# Substitutions in a nanobody directed at dCMP deaminase

A tryptophan on one helix of dCMP deaminase was the most distinctive residue of the site examined here. With a neighboring methionine and phenylalanine, it formed a nonpolar patch beside more polar, charged surface. All structures and effects on binding were computed with a model, and none was measured.

Target sequence: MSIRTSSKSLVSIATFKENNMCESCYHGPIPPTTEVKEETGGNRIVIKAGMIQEAFVPNEGLYAILDPLAKYKKNAETYLKVANQFAQLSKYDGTKVGCVIVKEGNMISHGINGYPKAVNDHIVNQMSREDRLDLAIHAEENALLKLMETGQKPAGSVAYVTHHPCIKCAARLYTAGIYVVVMPKQDEMFMEAWIRPKLEIYERLNMMHFIELDWKL

Starting nanobody sequence: QVQLVESGGGLVQAGGSLRLSCAASGFTVSKLIMAWYRQAPGKEREWVAAITTGGGTTRYADSVKGRFTISRDNAKNTVYLQMNSLKPEDTAVYYCNVVEIYQGRIEKQYWGQGTQVTVSA

A model of the two together, with the target as the first chain:
């Protein structure tokens, strides 16, 4: 993941490549006006392009300034491993997908792509491939539907998904108040050819953060 | 049954051109990504170019932008890679890749056997 300065908003904080806390997260320079000085219990930071001119930042707060998405990456590998274990239970005969929804450090839901409960293995085996594909429900959708059963509110949650959500699932997550999606390393060709071209409106309107880790399941 | 038949590889001098073809058949979904990958000796396979069905989006790896052009037959059964201004570093086995897309996700992938492209200095 890269954090870059932009003319659209406040200057985003970037990590130095040589002192990078996540070697795979950012590969560009920080803005020239950002200074970091180590002090007991934290760091002193000067940010000229942002709103803070000078501040003392405890060590954990430094990650939030250098990488404002870092809080969503905390424990992400564990959540994604859990999502992947759920995905292994999928009876879907294509790509097996898992999703977990986390709110304030608690897993409040999970979802697996597959067929409605009444559609058992015997029925699936009798259906054409085309009919099975039309009946399949995405992991993200099932995770949201499970919240309807439990009555828990998804707003302010983070979705950890084994695969990049399709554009419709992204819109559903947004509508439910989930604005952050975290996923492991995705296939570059698929991301460039299919996903990123369809994300232009999400980026223009700053609707969501899609965080692709430089870590593979 | 899905079939991919590649052709067009060969030996060419630096600065020259080649056109790769991949005839694809047997798919049961209408949304496809058709792509080319390459693998040079001692390197990992890397994506080169992709085109979506329906006359859609084309995308290229940075290393080939402006030199390579991916295109598709109007009948939607053959994908081409026009490689111009070839360099010795383009030497690799080139693989045709077809990806079936359903409900916005990769459903299944298919690979060709590969065709050798060698660019001499």
């Amino acid at each position: 993941m890269s954090i870059r300065t932009s003319s659209k908003s406040l200057v985003s904080i970037a990590t130095f490549k040589e002192n990078n806390m996540c070697e795979s997260c950012y590969h560009g320079p920080i803005p020239p006006t950002t200074e970091v000085k180590e002090e007991t219990g934290g760091n002193r930071i000067v940010i000229k392009a942002g709103m803070i001119q000078e501040a003392f930042v405890p060590n954990e707060g430094l990650y939030a300034i250098l990488d404002p998405l870092a809080k969503y990456k905390k424990n992400a590998e564990t959540y994604l491993k859990v999502a992947n274990q759920f995905a292994q239970l999928s009876k879907y005969d294509g790509t097996k997908v898992g999703c977990v929804i986390v709110k304030e450090g608690n897993m409040i839901s999970h979802g697996i792509n597959g067929y409605p409960k009444a559609v058992n293995d015997h029925i699936v085996n009798q259906m054409s491939r085309e009919d099975r594909l039309d009946l399949a429900i995405h992991a993200e959708e099932n995770a949201l539907l499970k919240l309807m059963e439990t009555g828990q509110k998804p707003a302010g949650s983070v979705a950890y998904v084994t695969h990049h959500p399709c554009i419709k699932c992204a819109a559903r997550l947004y509508t439910a108040g989930i604005y952050v999606v975290v996923m492991p390393k995705q296939d570059e060709m698929f991301m460039e050819a299919w996903i990123r071209p369809k994300l232009e409106i999400y980026e223009r309107l700053n609707m969501m953060h899609f965080i692709e880790l430089d870590w593979k399941l | 049954q899905v079939q991919l038949v590649e052709s067009g590889g060969g030996l060419v001098q630096a600065g020259g051109s080649l056109r790769l073809s991949c005839a694809a058949s047997g798919f049961t979904v209408s949304k496809l990504i058709m792509a080319w990958y390459r693998q040079a000796p001692g390197k990992e396979r890397e994506w080169v170019a992709a085109i979506t069905t329906g006359g859609g989006t084309t995308r290229y790896a940075d290393s080939v932008k402006g030199r390579f052009t991916i295109s598709r037959d109007n009948a939607k059964n053959t994908v081409y890679l026009q490689m111009n201004s070839l360099k010795p570093e383009d030497t690799a086995v080139y693989y045709c890749n077809v990806v079936e897309i359903y409900q916005g996700r990769i459903e299944k992938q298919y690979w060709g056997q590969g065709t050798q492209v060698t660019v001499s200095a």

Initially, all three of the binder's complementarity-determining regions (CDRs) met this patch, target M189, F190 and W194. CDR3 also reached target L133 and formed salt bridges with target R129 and E140. Each step modified the incumbent, the best design so far, and substitutions were carried forward only when they improved on it.

## G104D

G104D in CDR3 left predicted affinity essentially unchanged. The glycine had only grazed the target, whereas aspartate lay against target C166 and K198 and hydrogen-bonded to W194 and the I167 backbone. Losses elsewhere, including the bond from binder T28 to target R129, may have offset these gains.

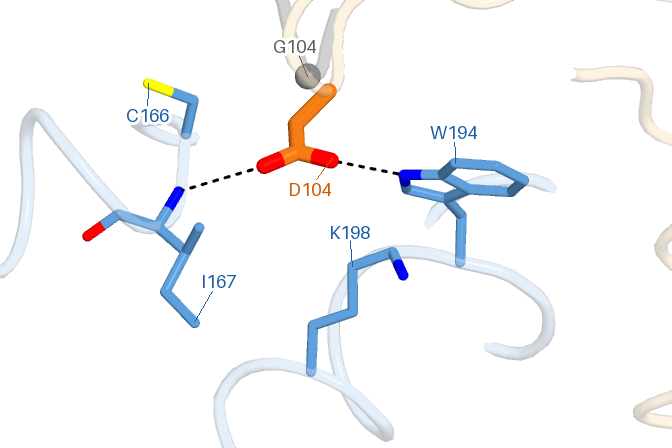
G104D, with the old side chain in gray, the new one in orange and target C166, I167, W194 and K198 in blue. Here and below, any dashes link polar atoms that lie close in one sampled model; the description keeps to bonds found in a majority of the models.

## I106T

The CDR3 substitution I106T was computed to be neutral. Threonine kept the backbone hydrogen bond to target T95 and the packing on F190, and added a bond to T95. Either β-branched side chain apparently suited this partly polar spot.

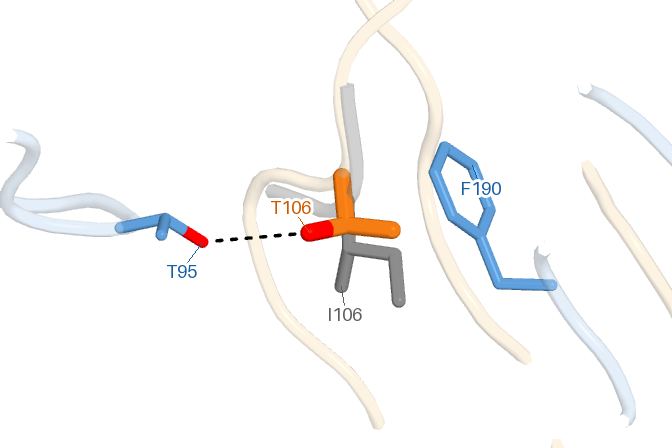
I106T beside target T95 and F190.

## I101Y

With I101Y in CDR3, the nanobody was predicted to bind far more weakly. Isoleucine had rested on target F190 and W194, and the variant could not be placed reliably. A phenol ring may have been too bulky to fit against these aromatics.

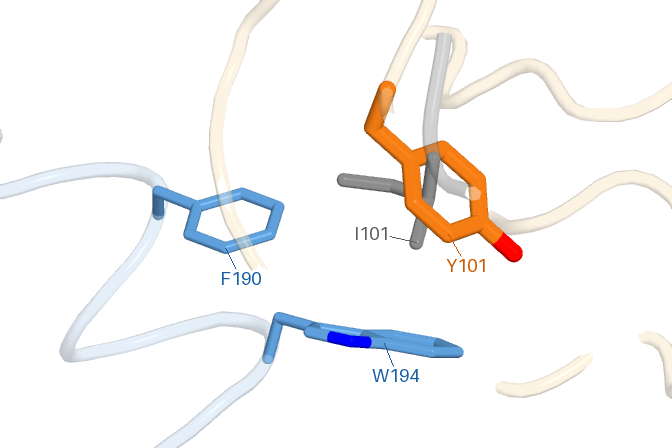
I101Y with target F190 and W194.

## N97S+V99Y+Y102K

Predicted affinity decreased sharply with N97S+V99Y+Y102K, all in CDR3. Binder N97 and V99 had brushed target M189, while Y102 had packed against target L133 and D134 and hydrogen-bonded to the latter. No dependable binding mode emerged, and the loss could not be assigned to one substitution.

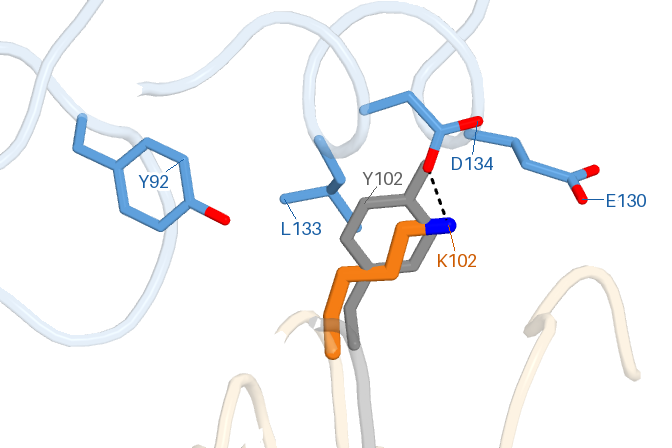
Y102K near target Y92, E130, L133 and D134.

## T52Y+N97H+G104P

T52Y+N97H+G104P was computed to be strongly unfavorable. T52 in CDR2 had contacted target W194, and the two CDR3 residues had made only glancing contacts. Added bulk or proline's restricted backbone could have disturbed the fit, but the variant's placement was too uncertain to tell.

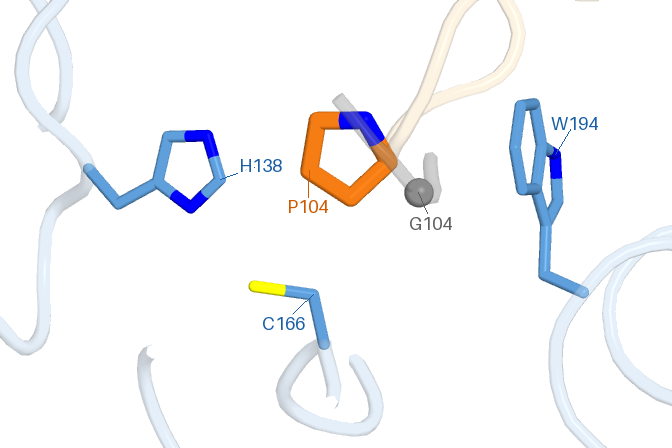
G104P among target H138, C166 and W194.

## V29L+K31T+V99A

The V29L+K31T+V99A variant was predicted to bind more tightly and became the incumbent. In CDR1, leucine packed against target L133, which valine had scarcely reached, and threonine preserved lysine's contact with target W194. In CDR3, alanine stayed at the fringe of target M189. The longer nonpolar reach of binder L29 offered a plausible explanation, although no variant isolated it.

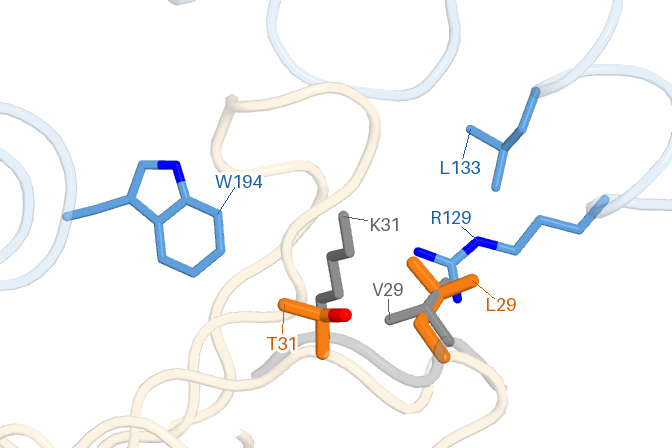
V29L+K31T with target R129, L133 and W194.

## Y102F

Y102F made no appreciable difference to predicted affinity. Removing the hydroxyl from this CDR3 residue eliminated its hydrogen bond to target D134 but left the ring on L133, suggesting that the bond contributed little.

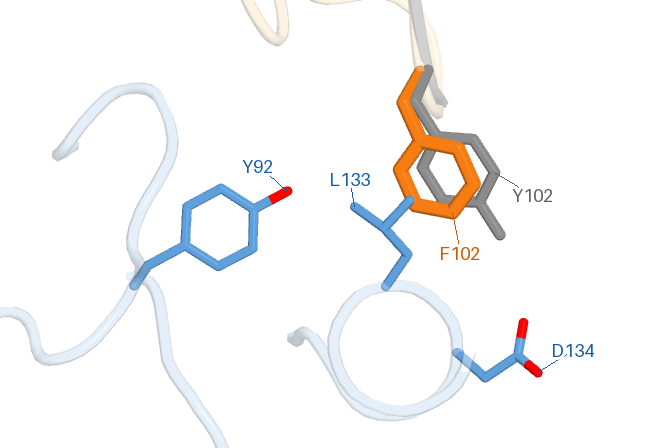
Y102F beside target Y92, L133 and D134.

## R105L

After R105L in CDR3, the design was predicted to bind more weakly. Arginine had formed a salt bridge with target E140, bonded to the H164 backbone and leaned on V97. Leucine made only marginal contacts, and its nonpolar side chain probably matched this polar region poorly.

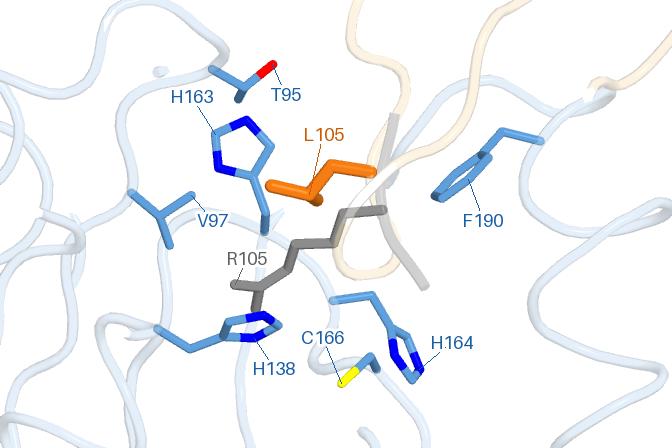
R105L amid target T95, V97, H138, H163, H164, C166 and F190.

## T52I

Predicted affinity increased with T52I in CDR2, which was carried forward. In the incumbent, threonine had only skimmed target A193 and W194, whereas isoleucine packed against W194. A somewhat larger, wholly nonpolar side chain probably complemented the indole better. Binder L29 also gained contact with target R129, and binder Y102 with target D134.

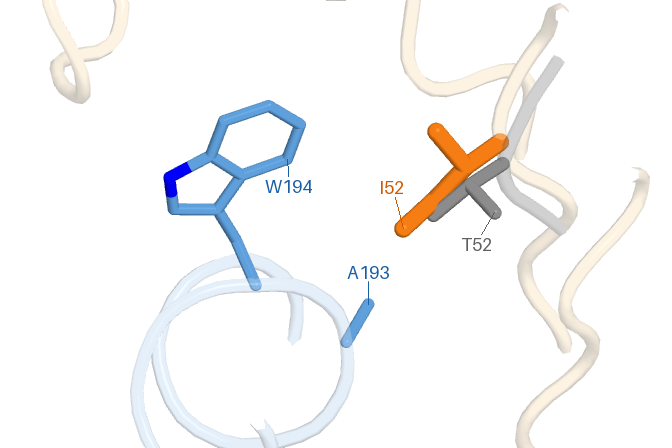
T52I next to target A193 and W194.

## L29V+R59W+E100L

L29V+R59W+E100L produced a large decrease in predicted affinity. It shortened binder L29, replaced the CDR2 arginine lying on target A193 and P197, and removed the CDR3 charge that paired with target R129. Without a trustworthy model of the complex, these possible causes remained unresolved.

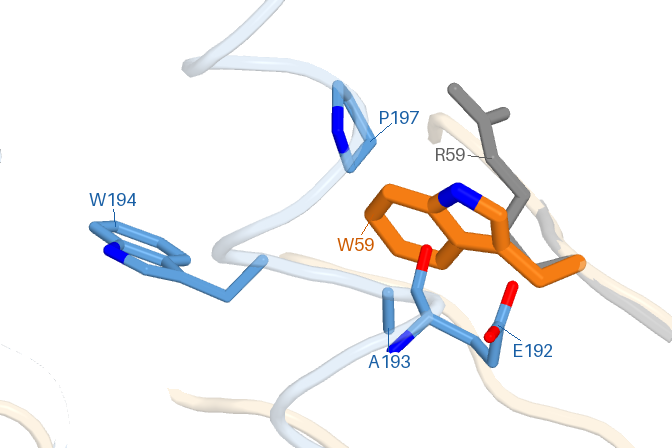
R59W superimposed on the earlier design's pose, with target E192, A193, W194 and P197.

## Q103G

Q103G in CDR3 was computed to be neither favorable nor unfavorable. Glycine gave up glutamine's hydrogen bond to target H138, which therefore appeared dispensable.

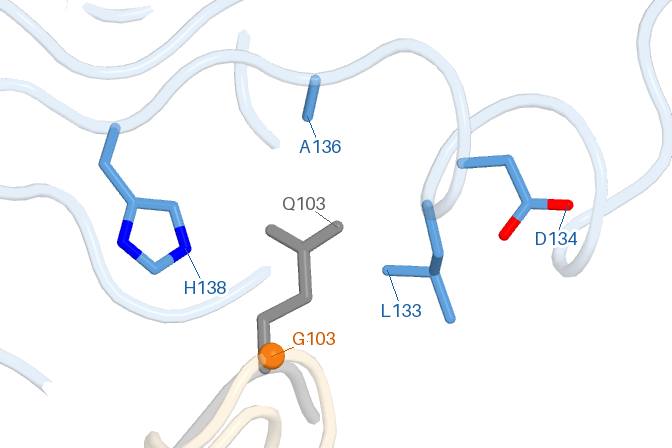
Q103G near target L133, D134, A136 and H138.

## T28W+Y102N+Y110R

The nanobody carrying T28W+Y102N+Y110R was predicted to bind much more weakly. In CDR1, W28 lost threonine's hydrogen bond to target R129, and neither it nor R110 in CDR3 held a stable contact. Binder N102 still met target L133 but no longer D134, and binder L29 slipped off L133. Together, these losses probably loosened this side of the interface.

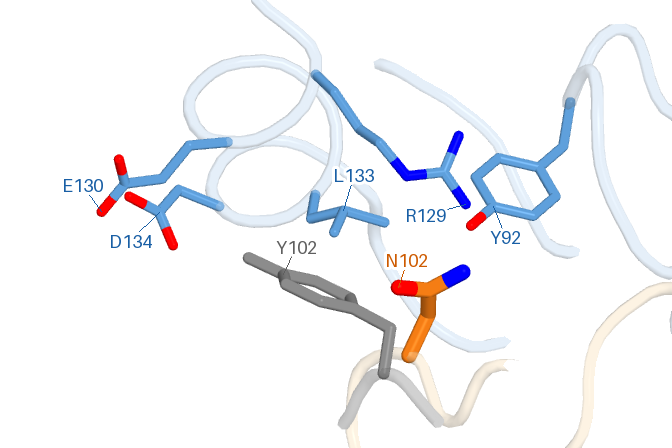
Y102N with target Y92, R129, E130, L133 and D134.

## Y102H+Q103S+R105Q

Predicted affinity held roughly steady with Y102H+Q103S+R105Q in CDR3. Histidine packed on target E130 and L133 and kept the D134 hydrogen bond, while serine lost the bond to target H138 and glutamine lost the salt bridge to target E140. Arginine thus seemed replaceable in this setting, perhaps because glutamine remained polar or because new packing on E130 compensated.

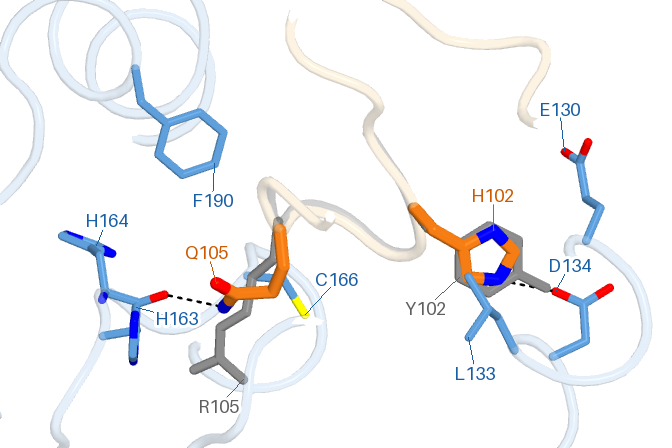
Y102H+R105Q with target E130, L133, D134, H163, H164, C166 and F190.

## I101V

With I101V, the design was predicted to bind about as tightly as the incumbent. The shorter CDR3 side chain lost target F190 but retained W194. Set beside the tyrosine result, this suggested that the position tolerated trimming better than enlargement.

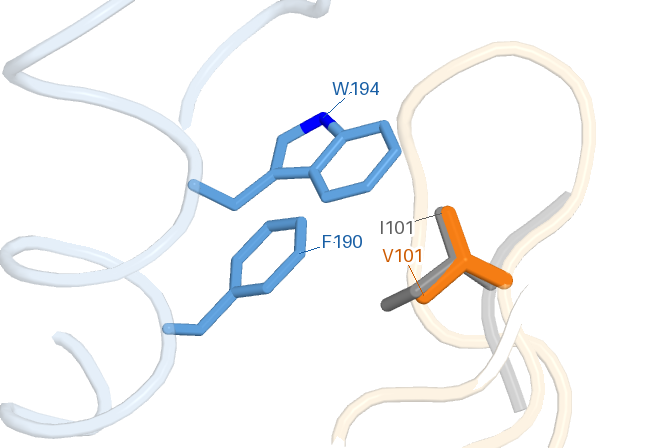
I101V beside target F190 and W194.

## T28Q+I33V+R59M

T28Q+I33V+R59M was computed to be markedly unfavorable. In CDR1, glutamine did not maintain the hydrogen bond to target R129, and valine kept target M189 while losing F190 and W194. In CDR2, methionine retained target A193 but not P197. Thinner coverage of the aromatic patch may have contributed, as may the new proximity of binder K108 to the like-charged R129.

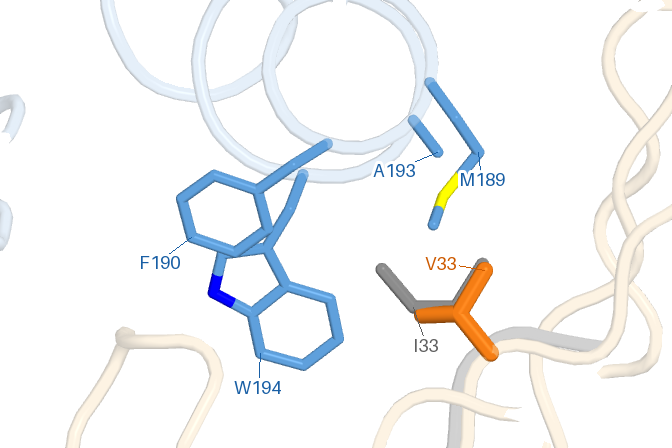
I33V with target M189, F190, A193 and W194.

## A99M

A99M in CDR3 had little effect on predicted affinity. Methionine reached target D187, M189 and F190, where alanine had hardly made contact. There was evidently room, but the contacts did not explain why filling it brought no benefit.

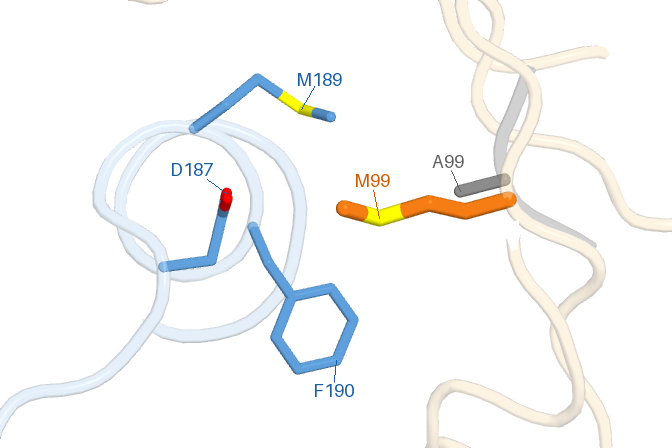
A99M near target D187, M189 and F190.

## I33M+A99V+Q103L

Predicted affinity decreased steeply with I33M+A99V+Q103L. Methionine in CDR1 still met target M189, F190 and W194, while in CDR3 valine remained peripheral and leucine lost the bond to target H138. Binder K108 again approached target R129. Since the H138 bond had seemed dispensable, the contacts did not readily account for so large a loss.

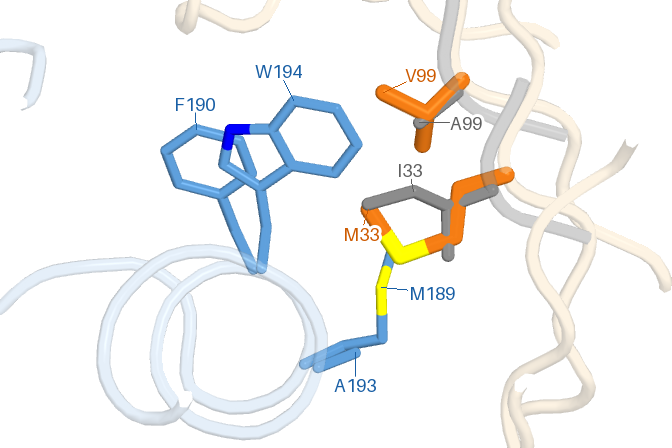
I33M+A99V with target M189, F190, A193 and W194.

## R59V

R59V in CDR2 was computed to be favorable and was retained. Arginine had lain on target A193 and P197, whereas valine packed against E192 and A193, and binder I33 and I52 also gained contact with A193. A compact side chain may have let the binder settle more closely on this helix.

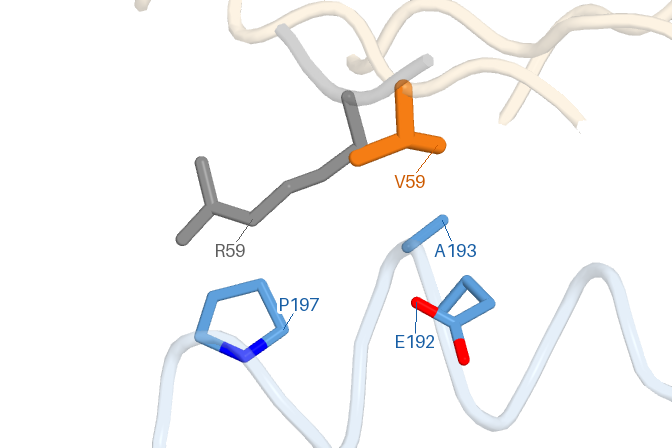
R59V beside target E192, A193 and P197.

## V29L+K31T+T52I+R59V+V99A

The best design combined these five substitutions. It was predicted to bind far more tightly than the starting nanobody, and its interface was modelled with confidence.

Final nanobody sequence: QVQLVESGGGLVQAGGSLRLSCAASGFTLSTLIMAWYRQAPGKEREWVAAIITGGGTTVYADSVKGRFTISRDNAKNTVYLQMNSLKPEDTAVYYCNVAEIYQGRIEKQYWGQGTQVTVSA

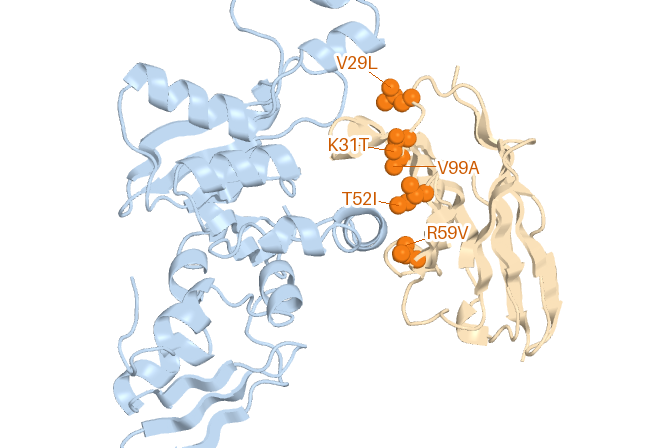
The whole final complex, with the target in pale blue, the binder in pale orange and side chains that differ from the start as orange spheres.

## What the target asked of a binder

The predictions favored modestly sized aliphatic side chains along the target helix bearing M189, F190, A193 and W194: isoleucine at binder positions 33 and 52, valine at 59, and either at 101. Binder T31, A50 and framework Y37 and W47 completed this surface. Near target L133, they favored leucine at binder position 29, though only tested in combination, and accepted tyrosine, phenylalanine or histidine at 102.

Around this core, the favored designs kept binder T28 and E100 paired with target R129, binder R105 with target E140, and the CDR3 backbone with target T95. Extra contacts at binder positions 99, 104 and 106 brought no predicted gain. The predictions argued against tyrosine at binder position 101 and leucine at 105. Less certainly, because the evidence came from combined substitutions, they also discouraged replacing binder I33, removing the ring at 102 or disturbing the partners of target R129.